Target, a Rieske (2Fe-2S) protein from Planctomycetota, or possibly one domain of it: MSDEPFDTGLSAEQLDPERPRPIETPWGVMALYRIDGRVHCVQAFCPHLEGPLFEGSLAGNVITCPWHAWRFDVTTGARVDLFRARFGDAARSLARCDVSVSPRGTLLLRRA

Starting design, an 81-residue minibinder: QRRLTRGELRYYLRLMRREFLRRLPEFPPRIRRRLRRLLEKIVRYLQSSGHVTRRTVRRYFRWLLDRVAFYRRLQRRRRRQ

Predicted complex (target, then binder):
Amino acid sequence: MSDEPFDTGLSAEQLDPERPRPIETPWGVMALYRIDGRVHCVQAFCPHLEGPLFEGSLAGNVITCPWHAWRFDVTTGARVDLFRARFGDAARSLARCDVSVSPRGTLLLRRA
Amino acid sequence: QRRLTRGELRYYLRLMRREFLRRLPEFPPRIRRRLRRLLEKIVRYLQSSGHVTRRTVRRYFRWLLDRVAFYRRLQRRRRRQ
């Protein structure tokens, strides 16, 4: 079975570094984060109650969900709130895509 | 604001559910399923919560409506491409 990448049709230059970009993909709604010239892709909605994680406060690599303040590193998908990362919380990492650039200069996504 | 009684909470959640479900027919089946699933998750969460006020229900309803608006915008972007 072929695991074909999804071509977003967007270039990195179309991304606002201060405003993560939601995009519909075959794997659900993901969000693109442009940080220090690199593009990262994680699920758009928080694994807690599906709060709009991409609309939260971004500081460095860390996005904070506006609903219940769960925090995640968007480059790895890992939850970074250690006081709430008890038993079972490890399963609440963000789904990720690997990001590459197509020959035409568009961003390609592959599930990580 | 004071906590809602069980009866008051049941009443407001019924209203929230009804008003939200009215907006689903405009979407294709996959989006309707996502929105319905989110609604039920939120309702279940509020029913099990110990500190729900009228303002709490209103806030979650606004968040649900924001999600409808989000999908509405995504549908419009697809048309323009």

The target site combined hydrophobic and ring-bearing residues (Pro22, Val29, Phe45, Leu49, Phe54, Trp67 and His68) with two acidic ones, Glu24 and Glu50. The binder met it with its second and third helices. All structures and changes in binding were computed from modelled interfaces, and none was measured.

The first variant changed binder Arg30 to Asp and Phe61 to His. Arg30 had formed a salt bridge with target Glu24, while Phe61 had no stable contact with the target. The pair was predicted to make the binder stick more tightly, and both mutations were carried forward. His61 made no lasting contact, and Asp30 put a like charge near Glu24, but binder Leu74 now packed against that glutamate and binder Arg78 formed a salt bridge with it. These new third-helix contacts may have outweighed the repulsion, although neither mutation could be credited alone.

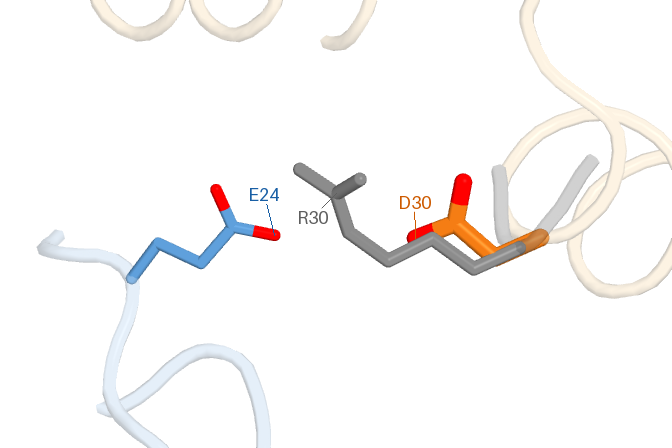
Arg30 to Asp near target Glu24, with the old side chain in gray, the new one in orange and target residues in blue. Only one of the repeated predictions is pictured each time, with dashes for its possible hydrogen bonds; some don't hold up in repeat predictions, and the text doesn't count them.

The next variant combined Leu38 to Tyr with Trp63 to Val. Leu38 had rested against target Glu50, and Trp63 against target Trp67. This variant showed greatly reduced predicted binding and could not be placed reliably on the target. Crowding by the tyrosine or the short reach of the valine could have been responsible.

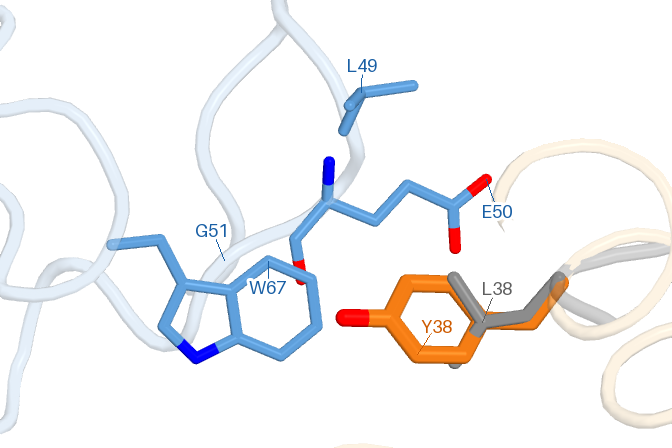
Leu38 to Tyr, laid onto the earlier design's pose, with target Leu49, Glu50, Gly51 and Trp67.

Binder Ile42, which only grazed target Leu49 and Trp67, was changed to Thr. The modelled result was a much worse binder, with no dependable bound arrangement. So light a contact did not readily explain the loss, though a smaller, polar side chain may have weakened the hydrophobic face of the helix.

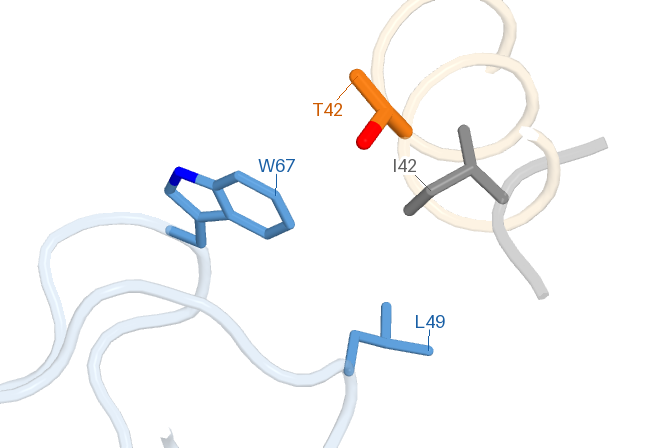
Ile42 to Thr beside target Leu49 and Trp67.

Arg34 to Glu reversed the charge of a binder residue that had formed a salt bridge with target Glu24. Its computed effect on binding was strongly unfavorable. The bridge was lost and Glu34 lay near target Glu50, which gained a salt bridge from binder Arg37. That new pairing apparently could not offset trading an attraction for a repulsion.

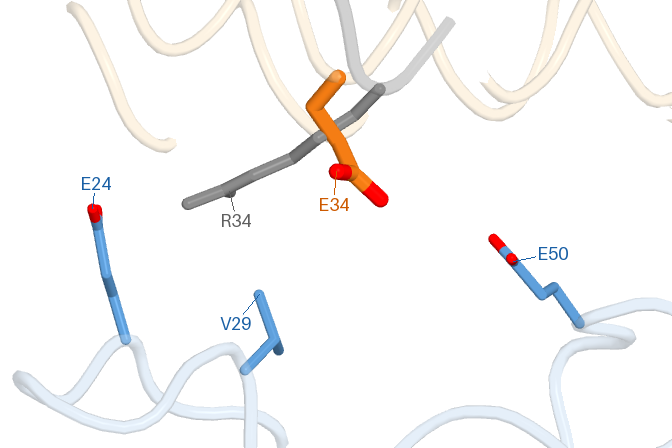
Arg34 to Glu with target Glu24, Val29 and Glu50.

Leu38 to Ile was then paired with Lys41 to Glu. Both original residues had packed against target Glu50, and Lys41 also formed a salt bridge with it. Predicted binding fell far below that of the best design so far, and the binder's position became uncertain. Repulsion between Glu41 and Glu50 was a likely cause, but the differently branched isoleucine may have contributed.

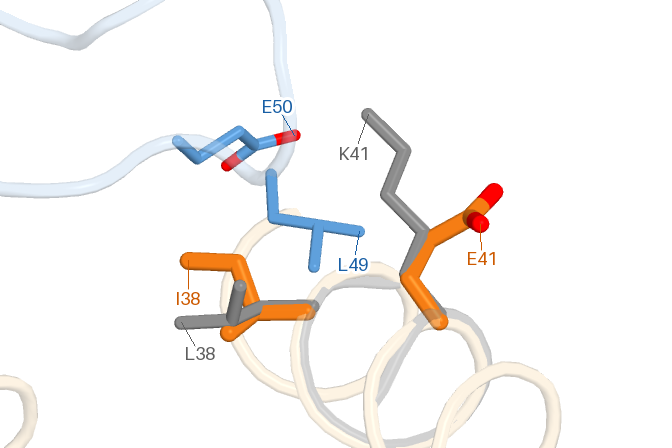
Lys41 to Glu and Leu38 to Ile, laid onto the earlier design's pose, with target Leu49 and Glu50.

Leu38 to Arg, made alone, placed a positive charge at a position that had leaned on target Glu50. The mutation was predicted to make the binder stick much less tightly, and no trustworthy complex emerged. Despite the acidic neighbor, this position seemed to depend on the compact, nonpolar shape of leucine.

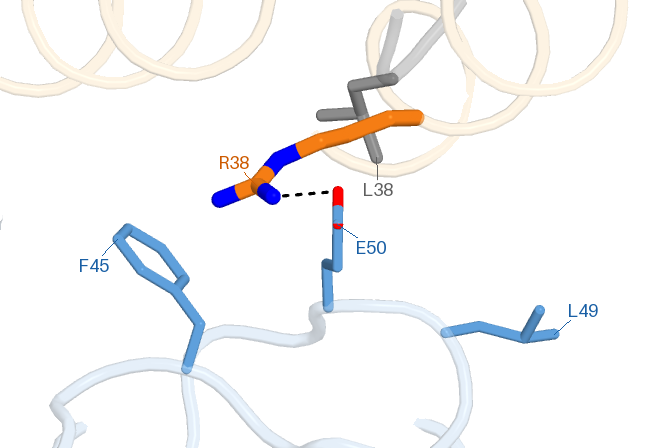
Leu38 to Arg with target Phe45, Leu49 and Glu50.

Another variant joined Leu38 to Lys with Phe70 to Trp. Leu38 had touched target Glu50, and Phe70 had nestled among target Pro22, Val29, Phe45 and Phe54. The variant showed sharply reduced binding in the model and lacked a well-defined placement. Tryptophan may have been too large for that hydrophobic patch, but losing Leu38 could have been enough by itself.

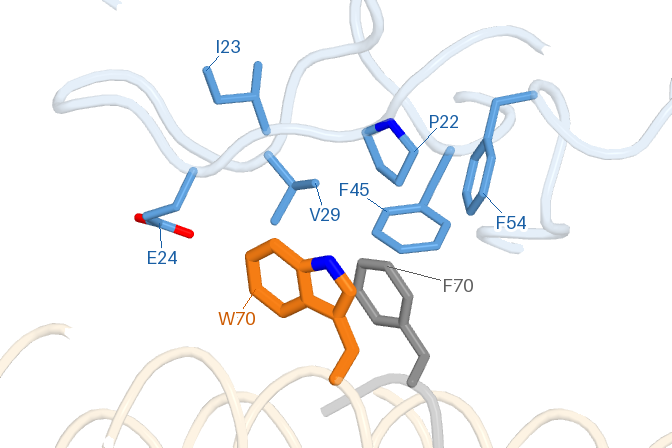
Phe70 to Trp with target Pro22, Ile23, Glu24, Val29, Phe45 and Phe54.

Binder Arg67 was changed to Tyr. The arginine had lain against target Phe45 and hydrogen-bonded to the backbone of target Glu50. The prediction was a far worse binder whose bound position was unresolved. A rigid, neutral ring probably could not reproduce the flexible reach and charged, hydrogen-bonding tip of arginine.

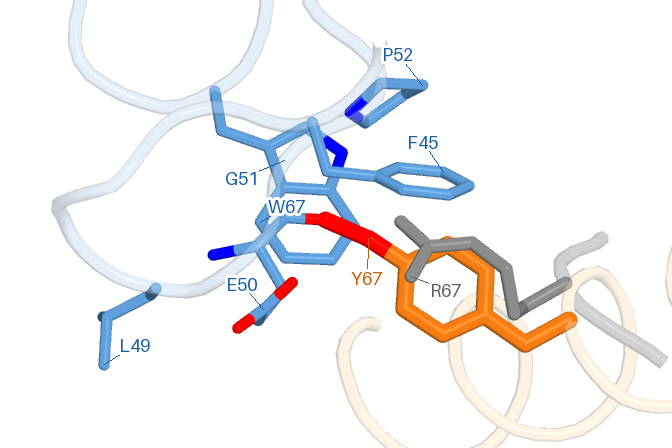
Arg67 to Tyr with target Phe45, Leu49, Glu50, Gly51, Pro52 and Trp67.

Lys41 to Met and Arg78 to Phe were made together, replacing binder residues that formed salt bridges with target Glu50 and Glu24, respectively. The predicted effect was highly unfavorable, and the model found no convincing way to seat the binder. Both replacements could offer packing but no charge, so the missing bridges were a plausible cause.

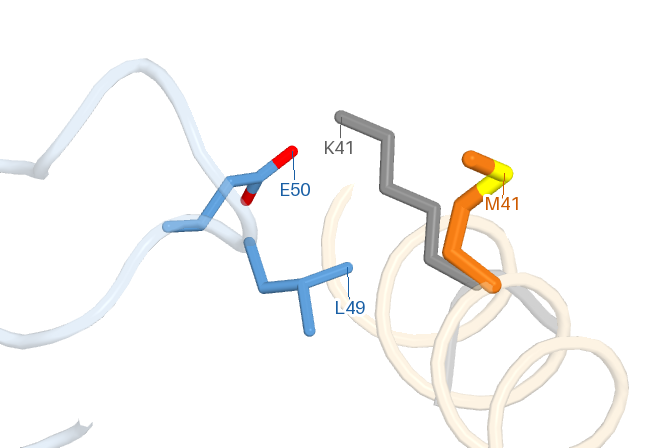
Lys41 to Met, laid onto the earlier design's pose, with target Leu49 and Glu50.

Lys41 to Met was also combined with Leu74 to Ile, altering the salt-bridge partner of target Glu50 and a residue packed against target Glu24. Computed binding dropped steeply relative to the best design so far, again without a reliable complex. With Arg78 intact, suspicion fell on the lost charge at position 41, though the isoleucine could not be excluded.

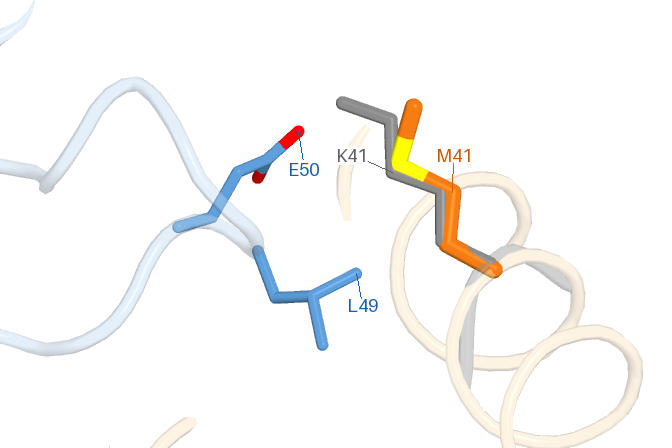
Lys41 to Met from the variant with Leu74 to Ile, laid onto the earlier design's pose, with target Leu49 and Glu50.

The next mutations were Tyr45 to Phe and Tyr71 to Met. Tyr45 had packed against target Leu49, while Tyr71 just brushed target Val29 and Phe45. Together they were predicted to loosen binding greatly. The binder's Phe45 kept the Leu49 contact, but Met71 had no persistent partner. Binder Arg67 gained a salt bridge with Glu50, while binder Asp30 and Arg34 both disengaged from Glu24. The binder may have shifted at the cost of the Arg34 bridge, but the contacts only partly explained the loss.

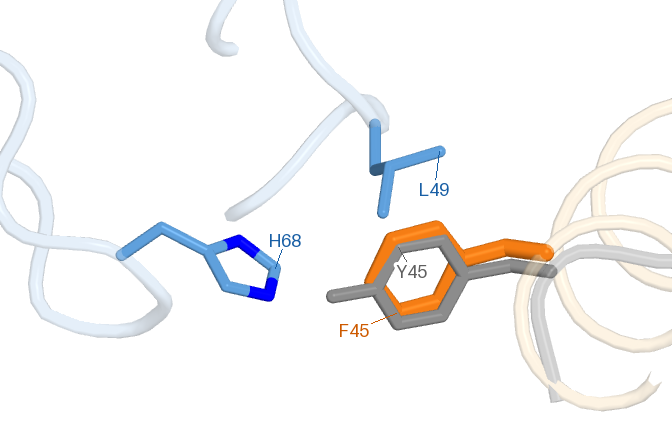
Tyr45 to Phe with target Leu49 and His68.

Trp63 to Met was paired with Phe70 to Ile. Trp63 had contacted target Trp67, and Phe70 the patch of target Pro22, Val29, Phe45 and Phe54. This variant showed much weaker predicted binding. Met63 still touched Trp67, but Ile70 reached only Phe45 and Phe54. Binder Tyr71 and Leu74 settled against Val29, Leu74 left Glu24, and binder Arg77 met target Arg21. Incomplete filling of the patch was a likely cause, although the two mutations were not separated.

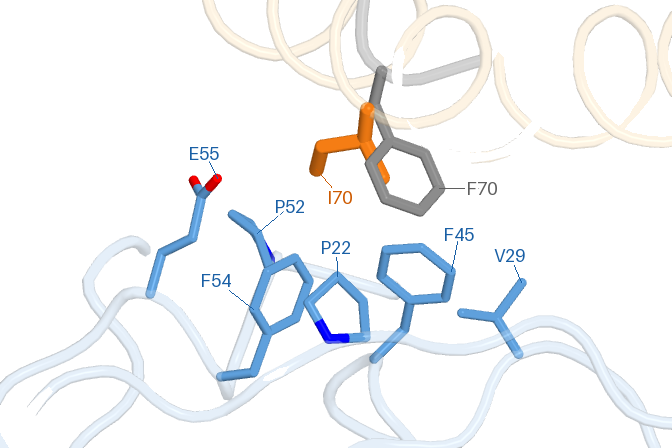
Phe70 to Ile with target Pro22, Val29, Phe45, Pro52, Phe54 and Glu55.

Leu74 to Met and Arg78 to Ala changed the third-helix residues that met target Glu24, by packing and a salt bridge respectively. The computed outcome was a much poorer binder that could not be positioned with confidence. Alanine could not keep the bridge, and the more flexible methionine may have packed less well.

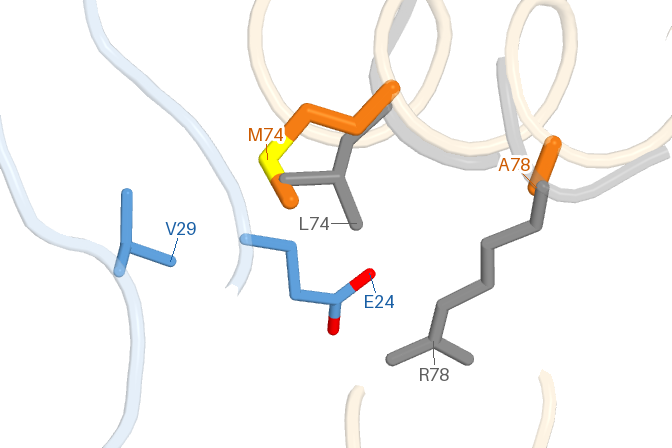
Leu74 to Met and Arg78 to Ala, laid onto the earlier design's pose, with target Glu24 and Val29.

Trp63 to Arg, made alone, replaced the binder ring that lay against target Trp67. Its predicted effect on binding was favorable, and this variant became the best design so far. Arg63 kept the contact with Trp67, and binder Tyr60 shifted its packing from target His68 to Trp67. Arginine may have suited this spot because its long chain and flat, charged tip can lie along an aromatic ring, a combination that valine and methionine lack.

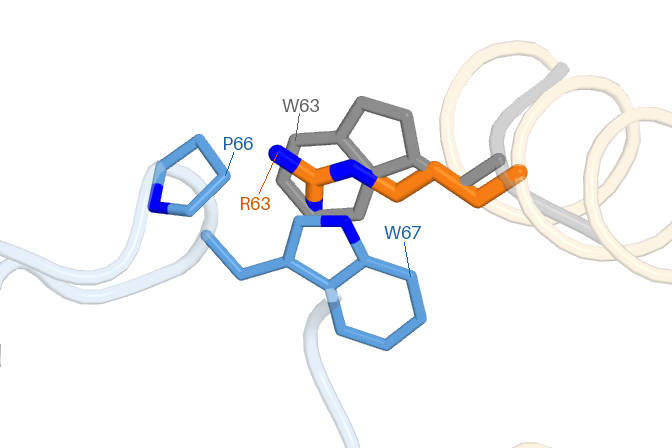
Trp63 to Arg with target Pro66 and Trp67.

On that background, Glu19 to Arg reversed a charge in the first helix, where the glutamate had no regular contact with the target. Predicted binding was about level with the best design so far, and the mutation was not kept. Arg19 also stayed clear of the target, which probably explained the lack of effect.

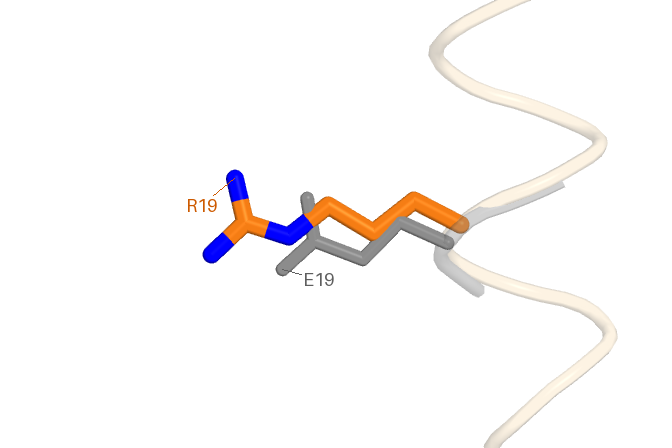
Glu19 to Arg, with no target residue close enough to be drawn.

Binder Arg67 was next changed to Thr. In the best design so far, the arginine packed against target Phe45 and held target Glu50 through both a backbone hydrogen bond and a salt bridge. The mutation was predicted to make the binder stick far less tightly. Thr67 made no sustained contact. Binder Arg34 lost its bridge to Glu24, and Lys41 and Ile42 lost their packing on Glu50 and Trp67, respectively. New packing of binder Lys41 on Leu49, Tyr60 on His68 and Tyr71 on Val29 did not compensate. As with tyrosine, the result suggested that arginine's reach and charged tip anchored the interface.

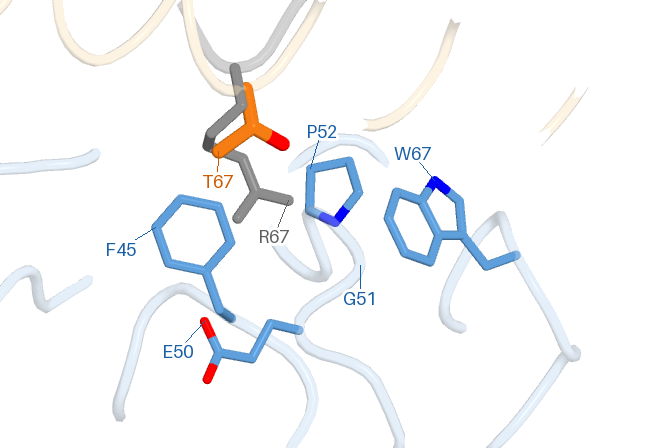
Arg67 to Thr with target Phe45, Glu50, Gly51, Pro52 and Trp67.

The best design overall carried Arg30 to Asp, Phe61 to His and Trp63 to Arg. It was predicted to bind far better than the starting design, and its interface was modelled with confidence.

Final design: QRRLTRGELRYYLRLMRREFLRRLPEFPPDIRRRLRRLLEKIVRYLQSSGHVTRRTVRRYHRRLLDRVAFYRRLQRRRRRQ

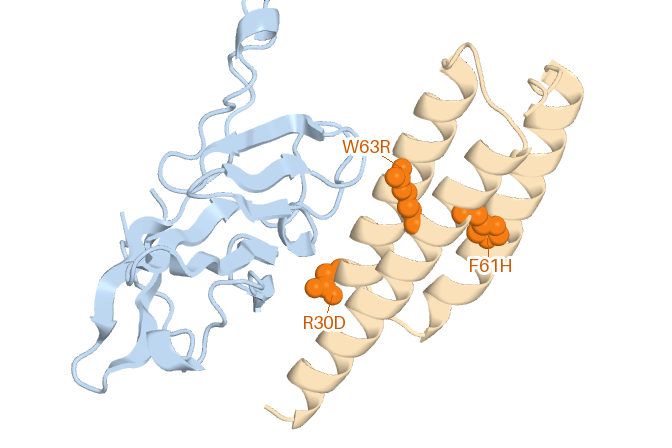
The whole final complex, with the target in pale blue, the binder in pale orange and side chains that differ from the start as orange spheres.

The predictions favored a binder that met the target's two glutamates with long, positive side chains: Arg34 and Arg78 for Glu24, and Lys41 and Arg67 for Glu50, with Arg67 also reaching the target's backbone and Phe45. Around these, they favored leucine at binder positions 38 and 74, Phe70 in the hydrophobic patch, Ile42 and Tyr45 against target Leu49, and Arg63 and Tyr60 against target Trp67, with Tyr60 also hydrogen-bonding to target His68. The evidence was most direct at positions 34, 38, 42, 63 and 67, which were mutated singly. The predictions argued against removing or reversing the bridging charges, making position 38 charged or position 42 small and polar, and, less certainly, resizing Phe70. Positive charge was not favored everywhere, since Asp30 was tolerated near target Glu24 and an arginine away from the interface added nothing.